User: The site I'm looking at on the response regulator RpfG, a cyclic di-GMP phosphodiesterase from Candidatus Heimdallarchaeota archaeon LC_3, poses a mixed chemical problem. Leucine, alanine and phenylalanine side chains offer a greasy surface, but acids and lysines sit right beside them, so a binder has to bury oil and pair charges at once. Here are the sequences.
Target: MHSMETKDLIDTTLKYTKNLDKKKILIVDDNEDQLLALKFLFTTYNKDKEYITFNSPEKAIKYLIRLKDEKYQEIMNEVDDIDIIISDYNMLPKNGLDFFKDLQKIDSSIPFILISSFLSDSIKNAAYELGVLDCIEKQVNIREMLNKIAFYIT
Starting binder, 65 residues: PSFWDVLVRLVSLVRRNGPADEGWAEKRQKKAFIAKALGLSEEEERNLLRRLARHVDEVQRELEQ

A model of the two together, with the target as the first chain:
Amino acid sequence: MHSMETKDLIDTTLKYTKNLDKKKILIVDDNEDQLLALKFLFTTYNKDKEYITFNSPEKAIKYLIRLKDEKYQEIMNEVDDIDIIISDYNMLPKNGLDFFKDLQKIDSSIPFILISSFLSDSIKNAAYELGVLDCIEKQVNIREMLNKIAFYIT
Amino acid sequence: PSFWDVLVRLVSLVRRNGPADEGWAEKRQKKAFIAKALGLSEEEERNLLRRLARHVDEVQRELEQ
Repeated sequence: MHSMETKDLIDTTLKYTKNLDKKKILIVDDNEDQLLALKFLFTTYNKDKEYITFNSPEKAIKYLIRLKDEKYQEIMNEVDDIDIIISDYNMLPKNGLDFFKDLQKIDSSIPFILISSFLSDSIKNAAYELGVLDCIEKQVNIREMLNKIAFYIT
Repeated sequence: PSFWDVLVRLVSLVRRNGPADEGWAEKRQKKAFIAKALGLSEEEERNLLRRLARHVDEVQRELEQ
């Protein structure tokens, strides 16, 4: 095989493998304006990621259950699709911690970050005791928020 | 107002007026105020709004699936 043809095949294979290993970030917020704003910021600030958005915890859980389905796993290389979950706290009828508890029944291994406009010490302490990775405030400093998220998803 | 608050408000305006700029003529003063708060030139504002309009359209289709 000619060295140029072999190199091209190797390069194509490496590119394909890299695209399959692209980190996938799941974002949940029932306020659609905020959800759209978050995705816009993340795709602008950290472009080499896939962002999957849901406007309810229920939709996110259905998606994750479907990914774990044996039929779906045969089509998609095992459930390696979600690297981290970022969820708002203020959601109804279930808040972000209720969502985390429901998620743990399905898959307790996915890192989970709680994000909110306001996070009391009580909410943060409860989140950390449950196993939430970090709690981040949206409004304090947008650059600081983006840097903290980038730390977890790089 | 914080950058986050301004951005969320811009997203809301784009959603209500659609991807085209037709409805934005009526809201020009509000857009100018918001763009000024972000420190953008007129060209940067137009580019931001264009990007936001595409973004909103894409994500809304995803959310409706």
How does this binder handle the site?

Advisor: Keep in mind that the structures and the binding effects here are all computed from models; no experiment has tested them. In the model, two binder helices do the work. On helix 1, F3, W4, L7, V8 and V11 cover target residues such as A37, L41 and I142, while D5 hydrogen-bonds to target Q139, S12 to target D33, and R15 forms salt bridges with target E32 and D33. On helix 3, L48, R51 and L52 lie against target F40, R51 also hydrogen-bonds to target T44, H55 hydrogen-bonds to the backbone of target L36, V59 touches target L36 and K39, E62 pairs with target K39, and L63 reaches target L35 and F54. Helix 2 mostly faces away.

User: Trial 1 makes V8F/E62S on that starting template. Any binding benefit from the pair?

Advisor: None. It's a large predicted liability, and the template stays as it was. V8 rests on target Q34 and E62 holds target K39. The model can't place the variant reliably, so its new contacts are unknown. Serine carries no charge to pair with K39, which probably hurts, but the two mutations can't be separated.

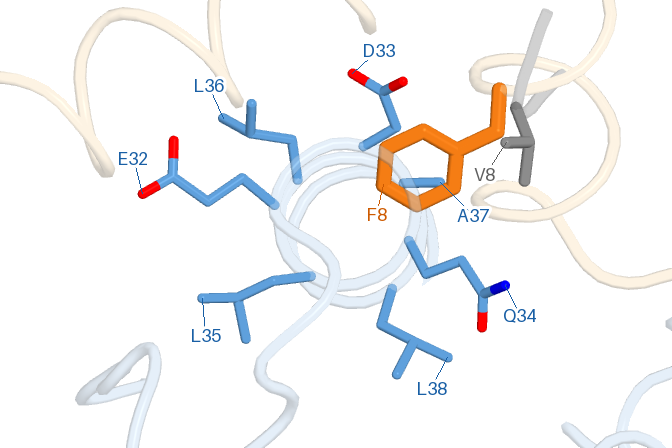
V8F, with the old side chain gray, the new one orange and target residues E32, D33, Q34, L35, L36, A37 and L38 blue, the variant being laid onto the earlier design's pose. Here and below, any dashes link polar atoms that lie close in one sampled model; the discussion ignores those that don't recur across predictions.

User: Trial 2 tries F3W/R15A, both on helix 1. How does the variant bind compared with the template?

Advisor: More weakly, by prediction, and it isn't carried forward. F3 sits on target I142, and R15 bridges target E32 and D33. The variant has no trustworthy pose, but alanine can't carry R15's positive charge, a likely cost beside two acids. What the tryptophan contributes is unclear.

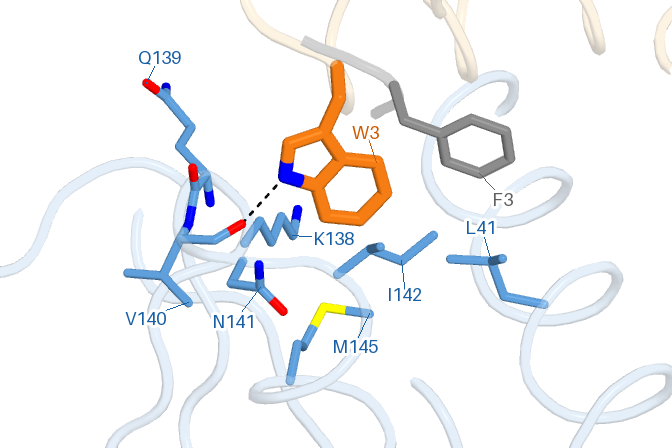
F3W near target residues L41, K138, Q139, V140, N141, I142 and M145.

User: Trial 3 is a single mutation, L7F, where L7 touches target A37 and L41. Should I expect binding to stay intact, or change?

Advisor: Change, for the better, the model predicts, so F7 joins the template. The ring keeps A37 and L41 and adds target F40. The larger aromatic surface probably suits this greasy patch, and since nothing else is mutated, the predicted gain belongs to L7F.

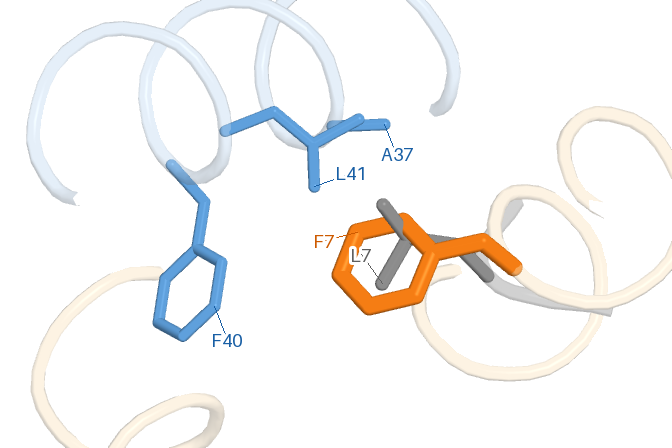
L7F beside target residues A37, F40 and L41.

User: With F7 in place, trial 4 makes L38M on helix 2, at a residue with no steady contact to the target. Any benefit?

Advisor: No, a severe predicted loss, and the template keeps L38. The contacts don't explain it: L38 has none to lose here, and the variant's pose is unreliable. An effect on the binder's own packing is possible, but that is a guess.

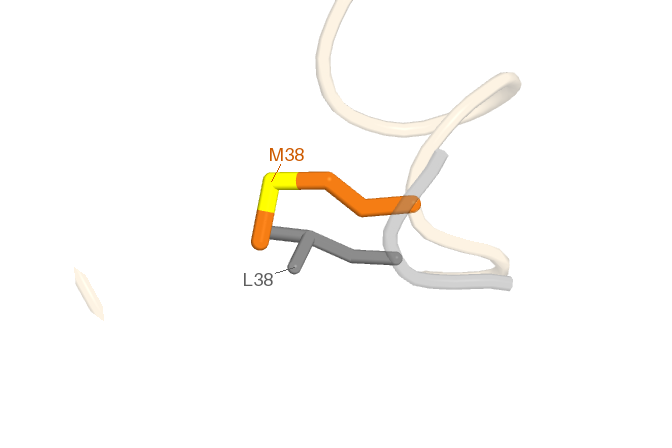
L38M laid onto the earlier design's pose, with no target residue close enough to be drawn.

User: Trial 5 combines S12Y/R51I/H55Y. How does that compare with the template?

Advisor: It's predicted to bind far more weakly, so all three are dropped. S12 hydrogen-bonds to target D33, R51 touches target F40 and hydrogen-bonds to T44, and H55 now reaches the backbone of both L36 and F40 on the target. The new pose is uncertain. Isoleucine can't form R51's hydrogen bond, which may be part of the loss, though the trial can't divide the blame.

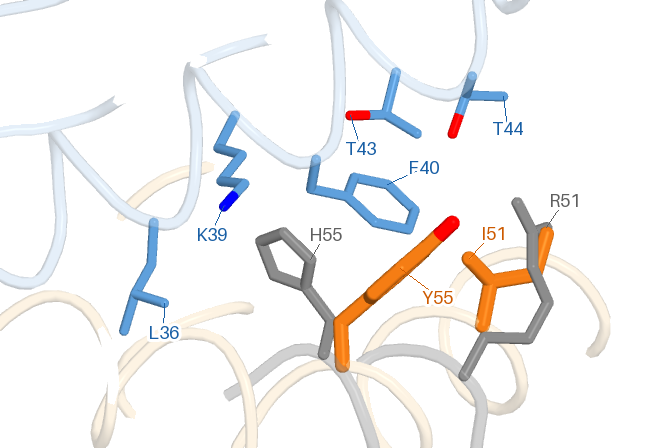
R51I and H55Y near target residues L36, K39, F40, T43 and T44.

User: Trial 6 stays on helix 3 with V56F/V59I, two greasy-for-greasy swaps. Intact or changed?

Advisor: Changed, much for the worse in the predictions, and the template keeps both valines. V56 touches target L36, and V59 touches target L36 and K39. No dependable pose shows what replaces those contacts. Both new side chains are larger, so crowding is a reasonable inference, but which one matters is unknown.

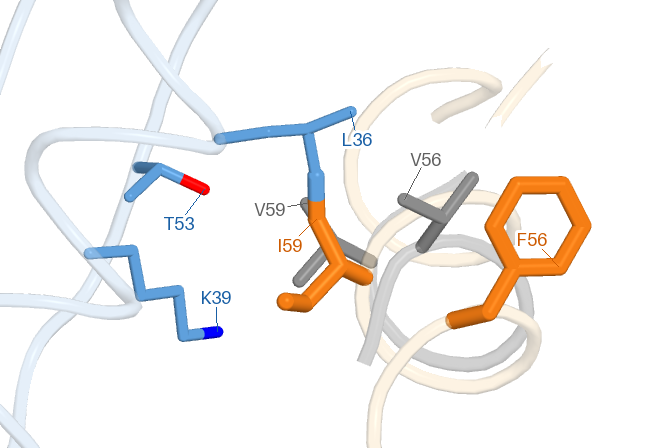
V56F and V59I near target residues L36, K39 and T53.

User: Trial 7 enlarges the new ring and changes two charged residues: F7W/R15T/E62V. Any predicted benefit?

Advisor: None; the predicted loss is large, and the template is unchanged. F7 covers target A37, F40 and L41, R15 pairs with target E32 and D33, and E62 pairs with target K39. The model gives no reliable replacement contacts. Threonine and valine are both uncharged, so losing the salt bridges probably matters, and F7W can't be judged on its own.

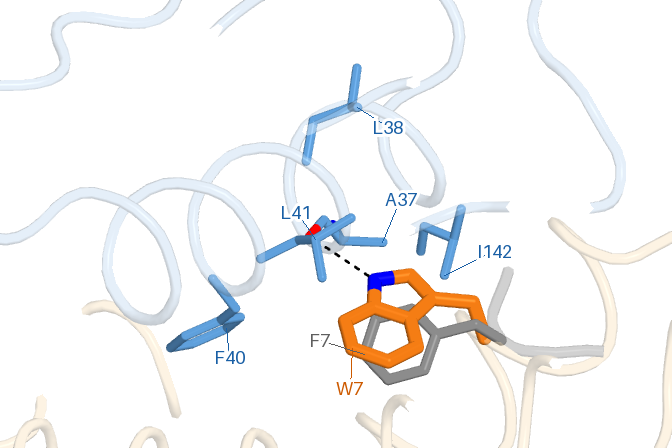
F7W beside target residues A37, L38, F40, L41 and I142.

User: Trial 8 is V11M/S12Y/H55F. How does it bind relative to the template?

Advisor: Far more weakly, as modelled, so none of it is kept. V11 lies against target D33, L36 and A37, S12 hydrogen-bonds to D33, and H55 contacts L36, K39 and F40. The variant's own contacts can't be read with confidence. Phenylalanine can't make H55's side-chain hydrogen bonds, one plausible cost among three changes.

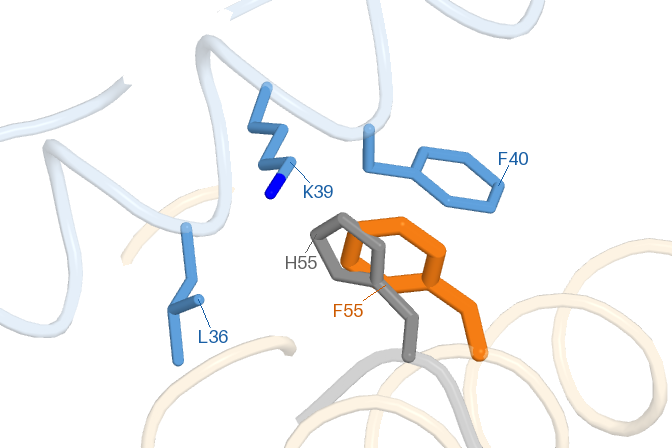
H55F beside target residues L36, K39 and F40.

User: Trial 9 moves off the interface: K27M/K31A on helix 2 and Q60E on helix 3. None of these touches the target. Should binding stay intact?

Advisor: No, it changes, and greatly for the better in the predictions. All three mutations enter the template. They still make no steady contact with the target. Elsewhere, S2 gains a hydrogen bond to target Q139 and L38 now touches target Y45, while W4 loses Q139. Those small shifts hardly account for so large a gain, and the trial doesn't show which mutation is responsible.

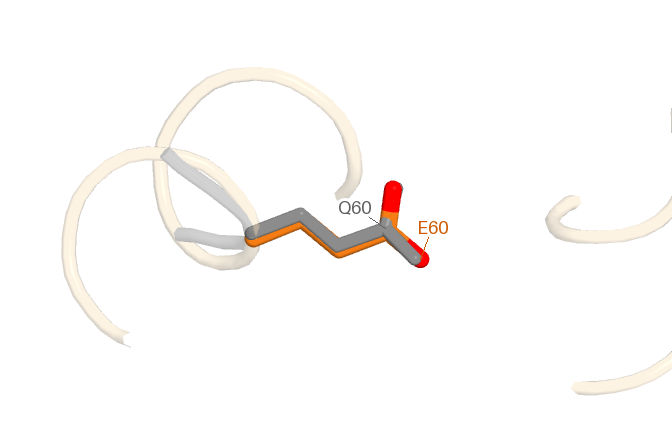
Q60E, with no target residue close enough to be drawn.

User: On that template, trial 10 revisits helix 2 with L38M and adds E62R. Any benefit this time?

Advisor: None; it's predicted to be a serious liability, and the template stands. M38 keeps the contact with target Y45, but R62 places a positive charge near target K39, where E62 had formed a salt bridge. That repulsion is a likely contributor. R15 also loses its bridge to target E32. L38M did badly alone in trial 4, so it may share the blame.

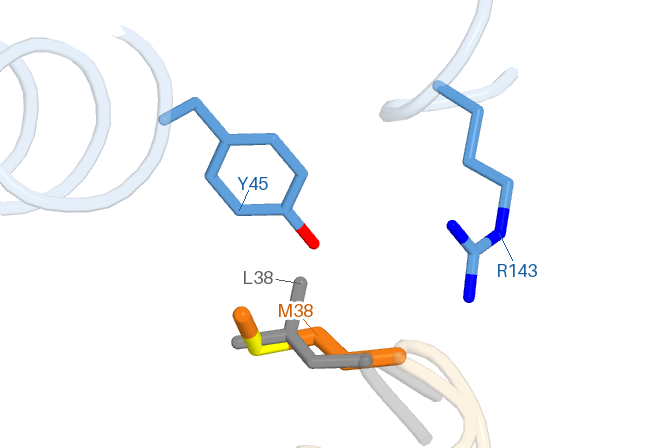
L38M near target residues Y45 and R143.

User: Trial 11 is only A35S, on helix 2 and away from the target. How does it compare?

Advisor: It's predicted to bind about as well as the template, which stays as it was. Neither alanine nor serine has a steady target contact here, so a small swap with little effect is no surprise.

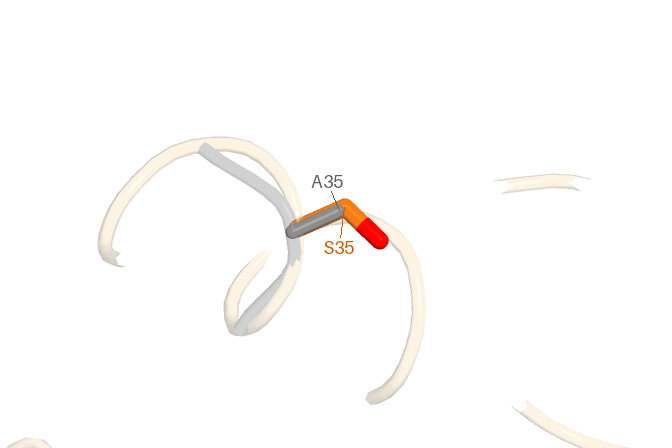
A35S, with no target residue close enough to be drawn.

User: Trial 12 pairs S12Y/H55S. Intact, or changed?

Advisor: Changed, sharply for the worse by prediction, so S12 and H55 remain. This time the pose is readable. Y12 makes only slight contact with target D33, and S55 scarcely reaches target L36 and F40. Serine is probably too small to replace histidine's contacts. S2 also loses its hydrogen bond to target Q139, and the two mutations remain entangled.

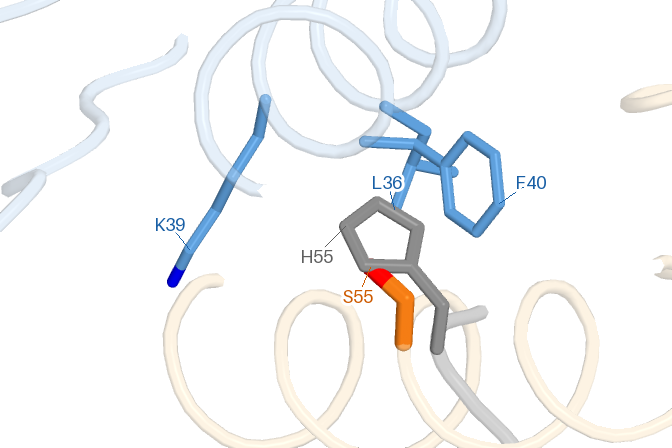
H55S beside target residues L36, K39 and F40.

User: Trial 13 makes R15Q/L48H. Does keeping a polar side chain at 15 bring any benefit?

Advisor: No, the model expects a large loss, and the template holds. R15 bridges target E32 and D33, while L48 lies against target F40. The variant's pose isn't dependable. Glutamine is polar but uncharged, so it can't restore the salt bridges. L48H puts a more polar group by a greasy ring and could contribute too.

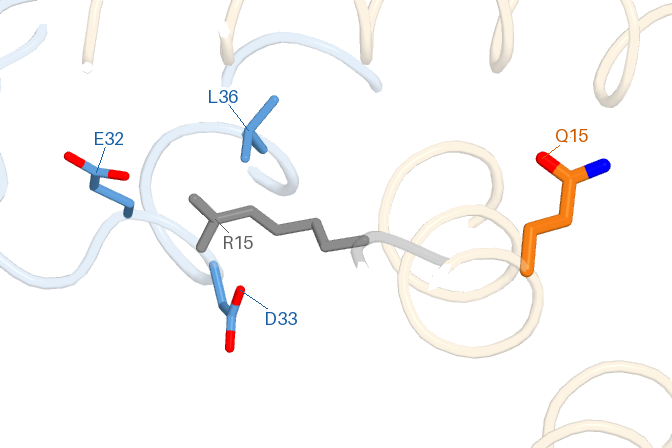
R15Q laid onto the earlier design's pose, near target residues E32, D33 and L36.

User: Trial 14 tries R15Q again, now as F3I/S12A/R15Q. How does this one bind?

Advisor: Much more weakly than the template, in the predictions, and nothing is carried forward. F3 touches target L41 and I142, S12 hydrogen-bonds to target D33, and R15 pairs with E32 and D33. New contacts can't be assigned. Alanine has no hydroxyl and glutamine no charge, so weaker ties to the acids are a fair inference, but not a proven division of blame.

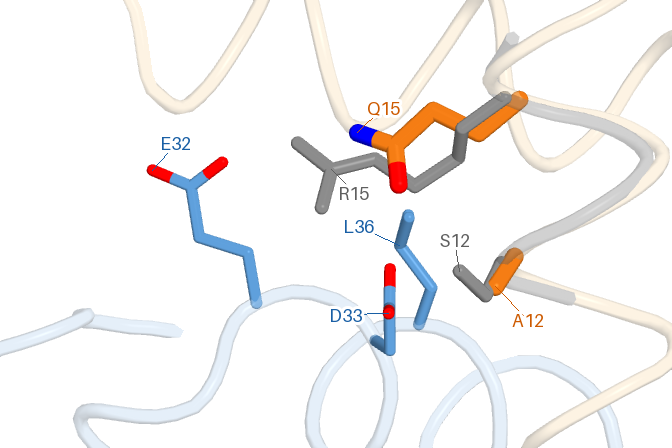
S12A and R15Q near target residues E32, D33 and L36.

User: Trial 15 shrinks one side chain and enlarges another: F7V/L38W. Would binding change?

Advisor: Yes, for the worse, the model predicts, and the template keeps F7 and L38. V7 holds target A37 and L41 but loses F40. W38 picks up target F40, L41 and T44 yet gives up Y45. Valine's smaller surface may cost something at position 7, and the tryptophan's extra contacts evidently don't make up the predicted deficit.

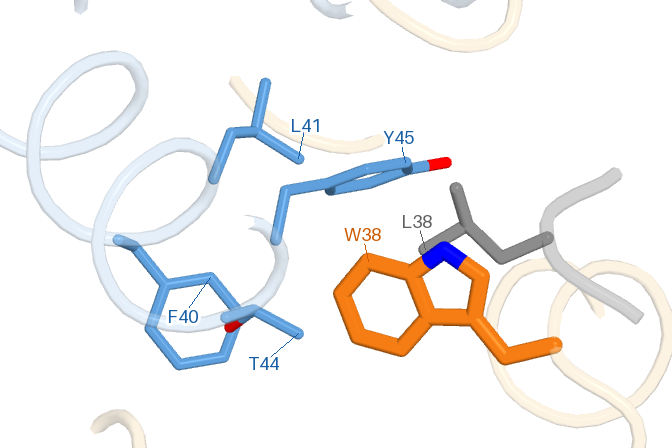
L38W near target residues F40, L41, T44 and Y45.

User: Trial 16 is P19L/A35S, with P19 in a loop and neither residue touching the target. Any benefit?

Advisor: Yes, a predicted benefit, and both mutations join the template. No contact explains it, since L19 and S35 don't touch the target either. A35S alone made little difference in trial 11, so P19L, or the two together, more likely accounts for the gain.

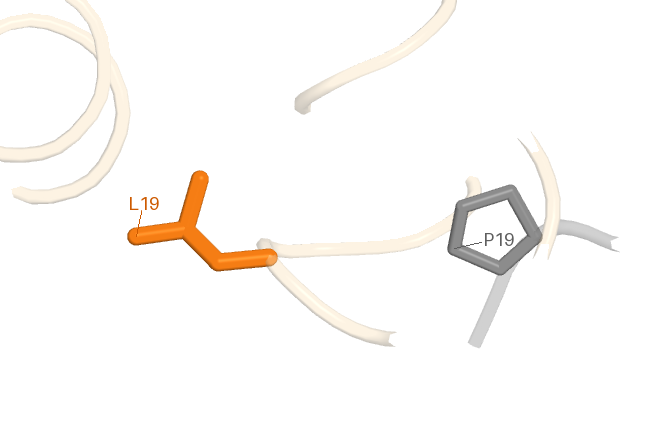
P19L, with the old binder laid onto the new pose and no target residue close enough to be drawn.

User: Trial 17 makes R15F/L38I on this template. How does it compare?

Advisor: It's predicted to bind far more weakly, so the template is unchanged. R15 pairs with target E32 and D33 and also touches L36; L38 touches target Y45. The variant's contacts are unresolved. Phenylalanine could offer greasy surface but no positive charge for the acids, a probable weakness, with L38I as a second possible cause.

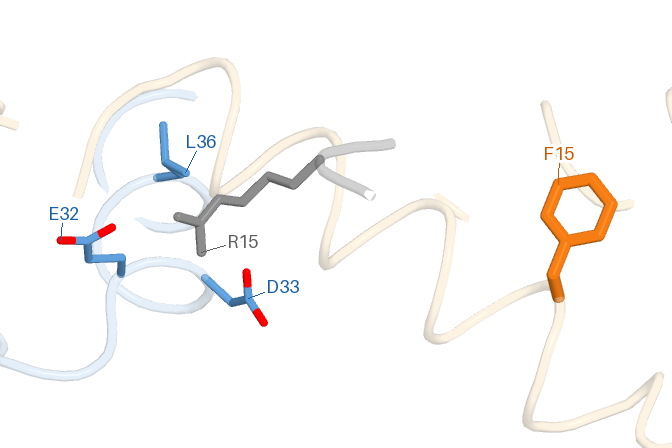
R15F laid onto the earlier design's pose, near target residues E32, D33 and L36.

User: Trial 18 is V8D alone. V8 now touches target D33 and Q34. Intact, or changed?

Advisor: Changed, and much for the worse in the predictions, so V8 stays. The pose is unreliable, but aspartate brings a negative charge to a spot beside target D33, and repulsion is the likely reason. Here the predicted loss belongs to one mutation.

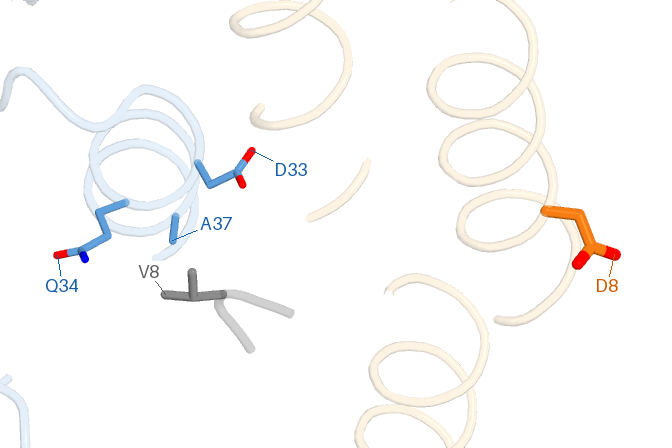
V8D laid onto the earlier design's pose, near target residues D33, Q34 and A37.

User: So which design comes out on top, and what does this target want from a binder?

Advisor: The overall best is the template from trial 16, carrying L7F/P19L/K27M/K31A/A35S/Q60E. It is predicted to bind far better than the starting design.
Final binder: PSFWDVFVRLVSLVRRNGLADEGWAEMRQKAAFISKALGLSEEEERNLLRRLARHVDEVERELEQ

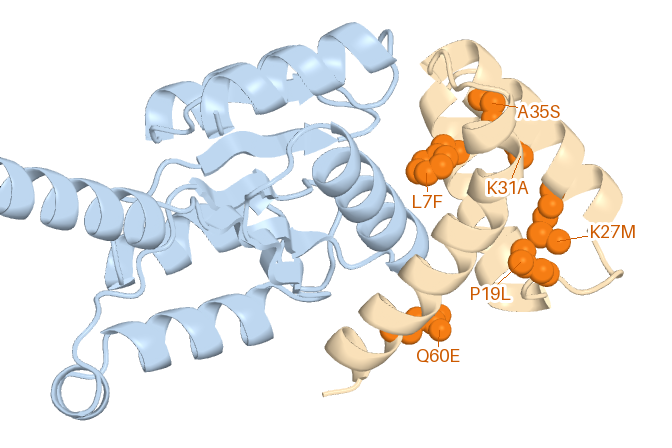
The whole final complex, with the target pale blue, the binder pale orange and the side chains that differ from the start shown as orange spheres.

The predictions favor a greasy core on helix 1. At position 7, phenylalanine beats leucine on direct evidence, covering target A37, F40 and L41; valine and tryptophan appear only in losing combinations. Position 8 favors valine: aspartate fails alone, and phenylalanine fails in company.

Around that core, charge matters. Position 15 favors arginine facing target E32 and D33, since alanine, threonine, glutamine and phenylalanine all sit in losing variants. Position 62 favors a negative side chain for target K39; serine, valine and arginine all lose. Every one of those trials includes other mutations, so the pattern is suggestive, not proof.

The same caution covers S12, H55, R51 and L48, whose replacements lose only in combinations. Small and polar at 12, histidine at 55, arginine at 51 and a greasy residue at 48 remain the favored choices. On helix 2, leucine at 38 is worth keeping, because even methionine alone does badly, for reasons the contacts don't reveal.

Avoid uncharged swaps at the salt bridges, a negative charge near D33 and a positive one near K39. Finally, don't ignore residues away from the interface: the largest predicted gain comes from three of them together, with its cause still unresolved.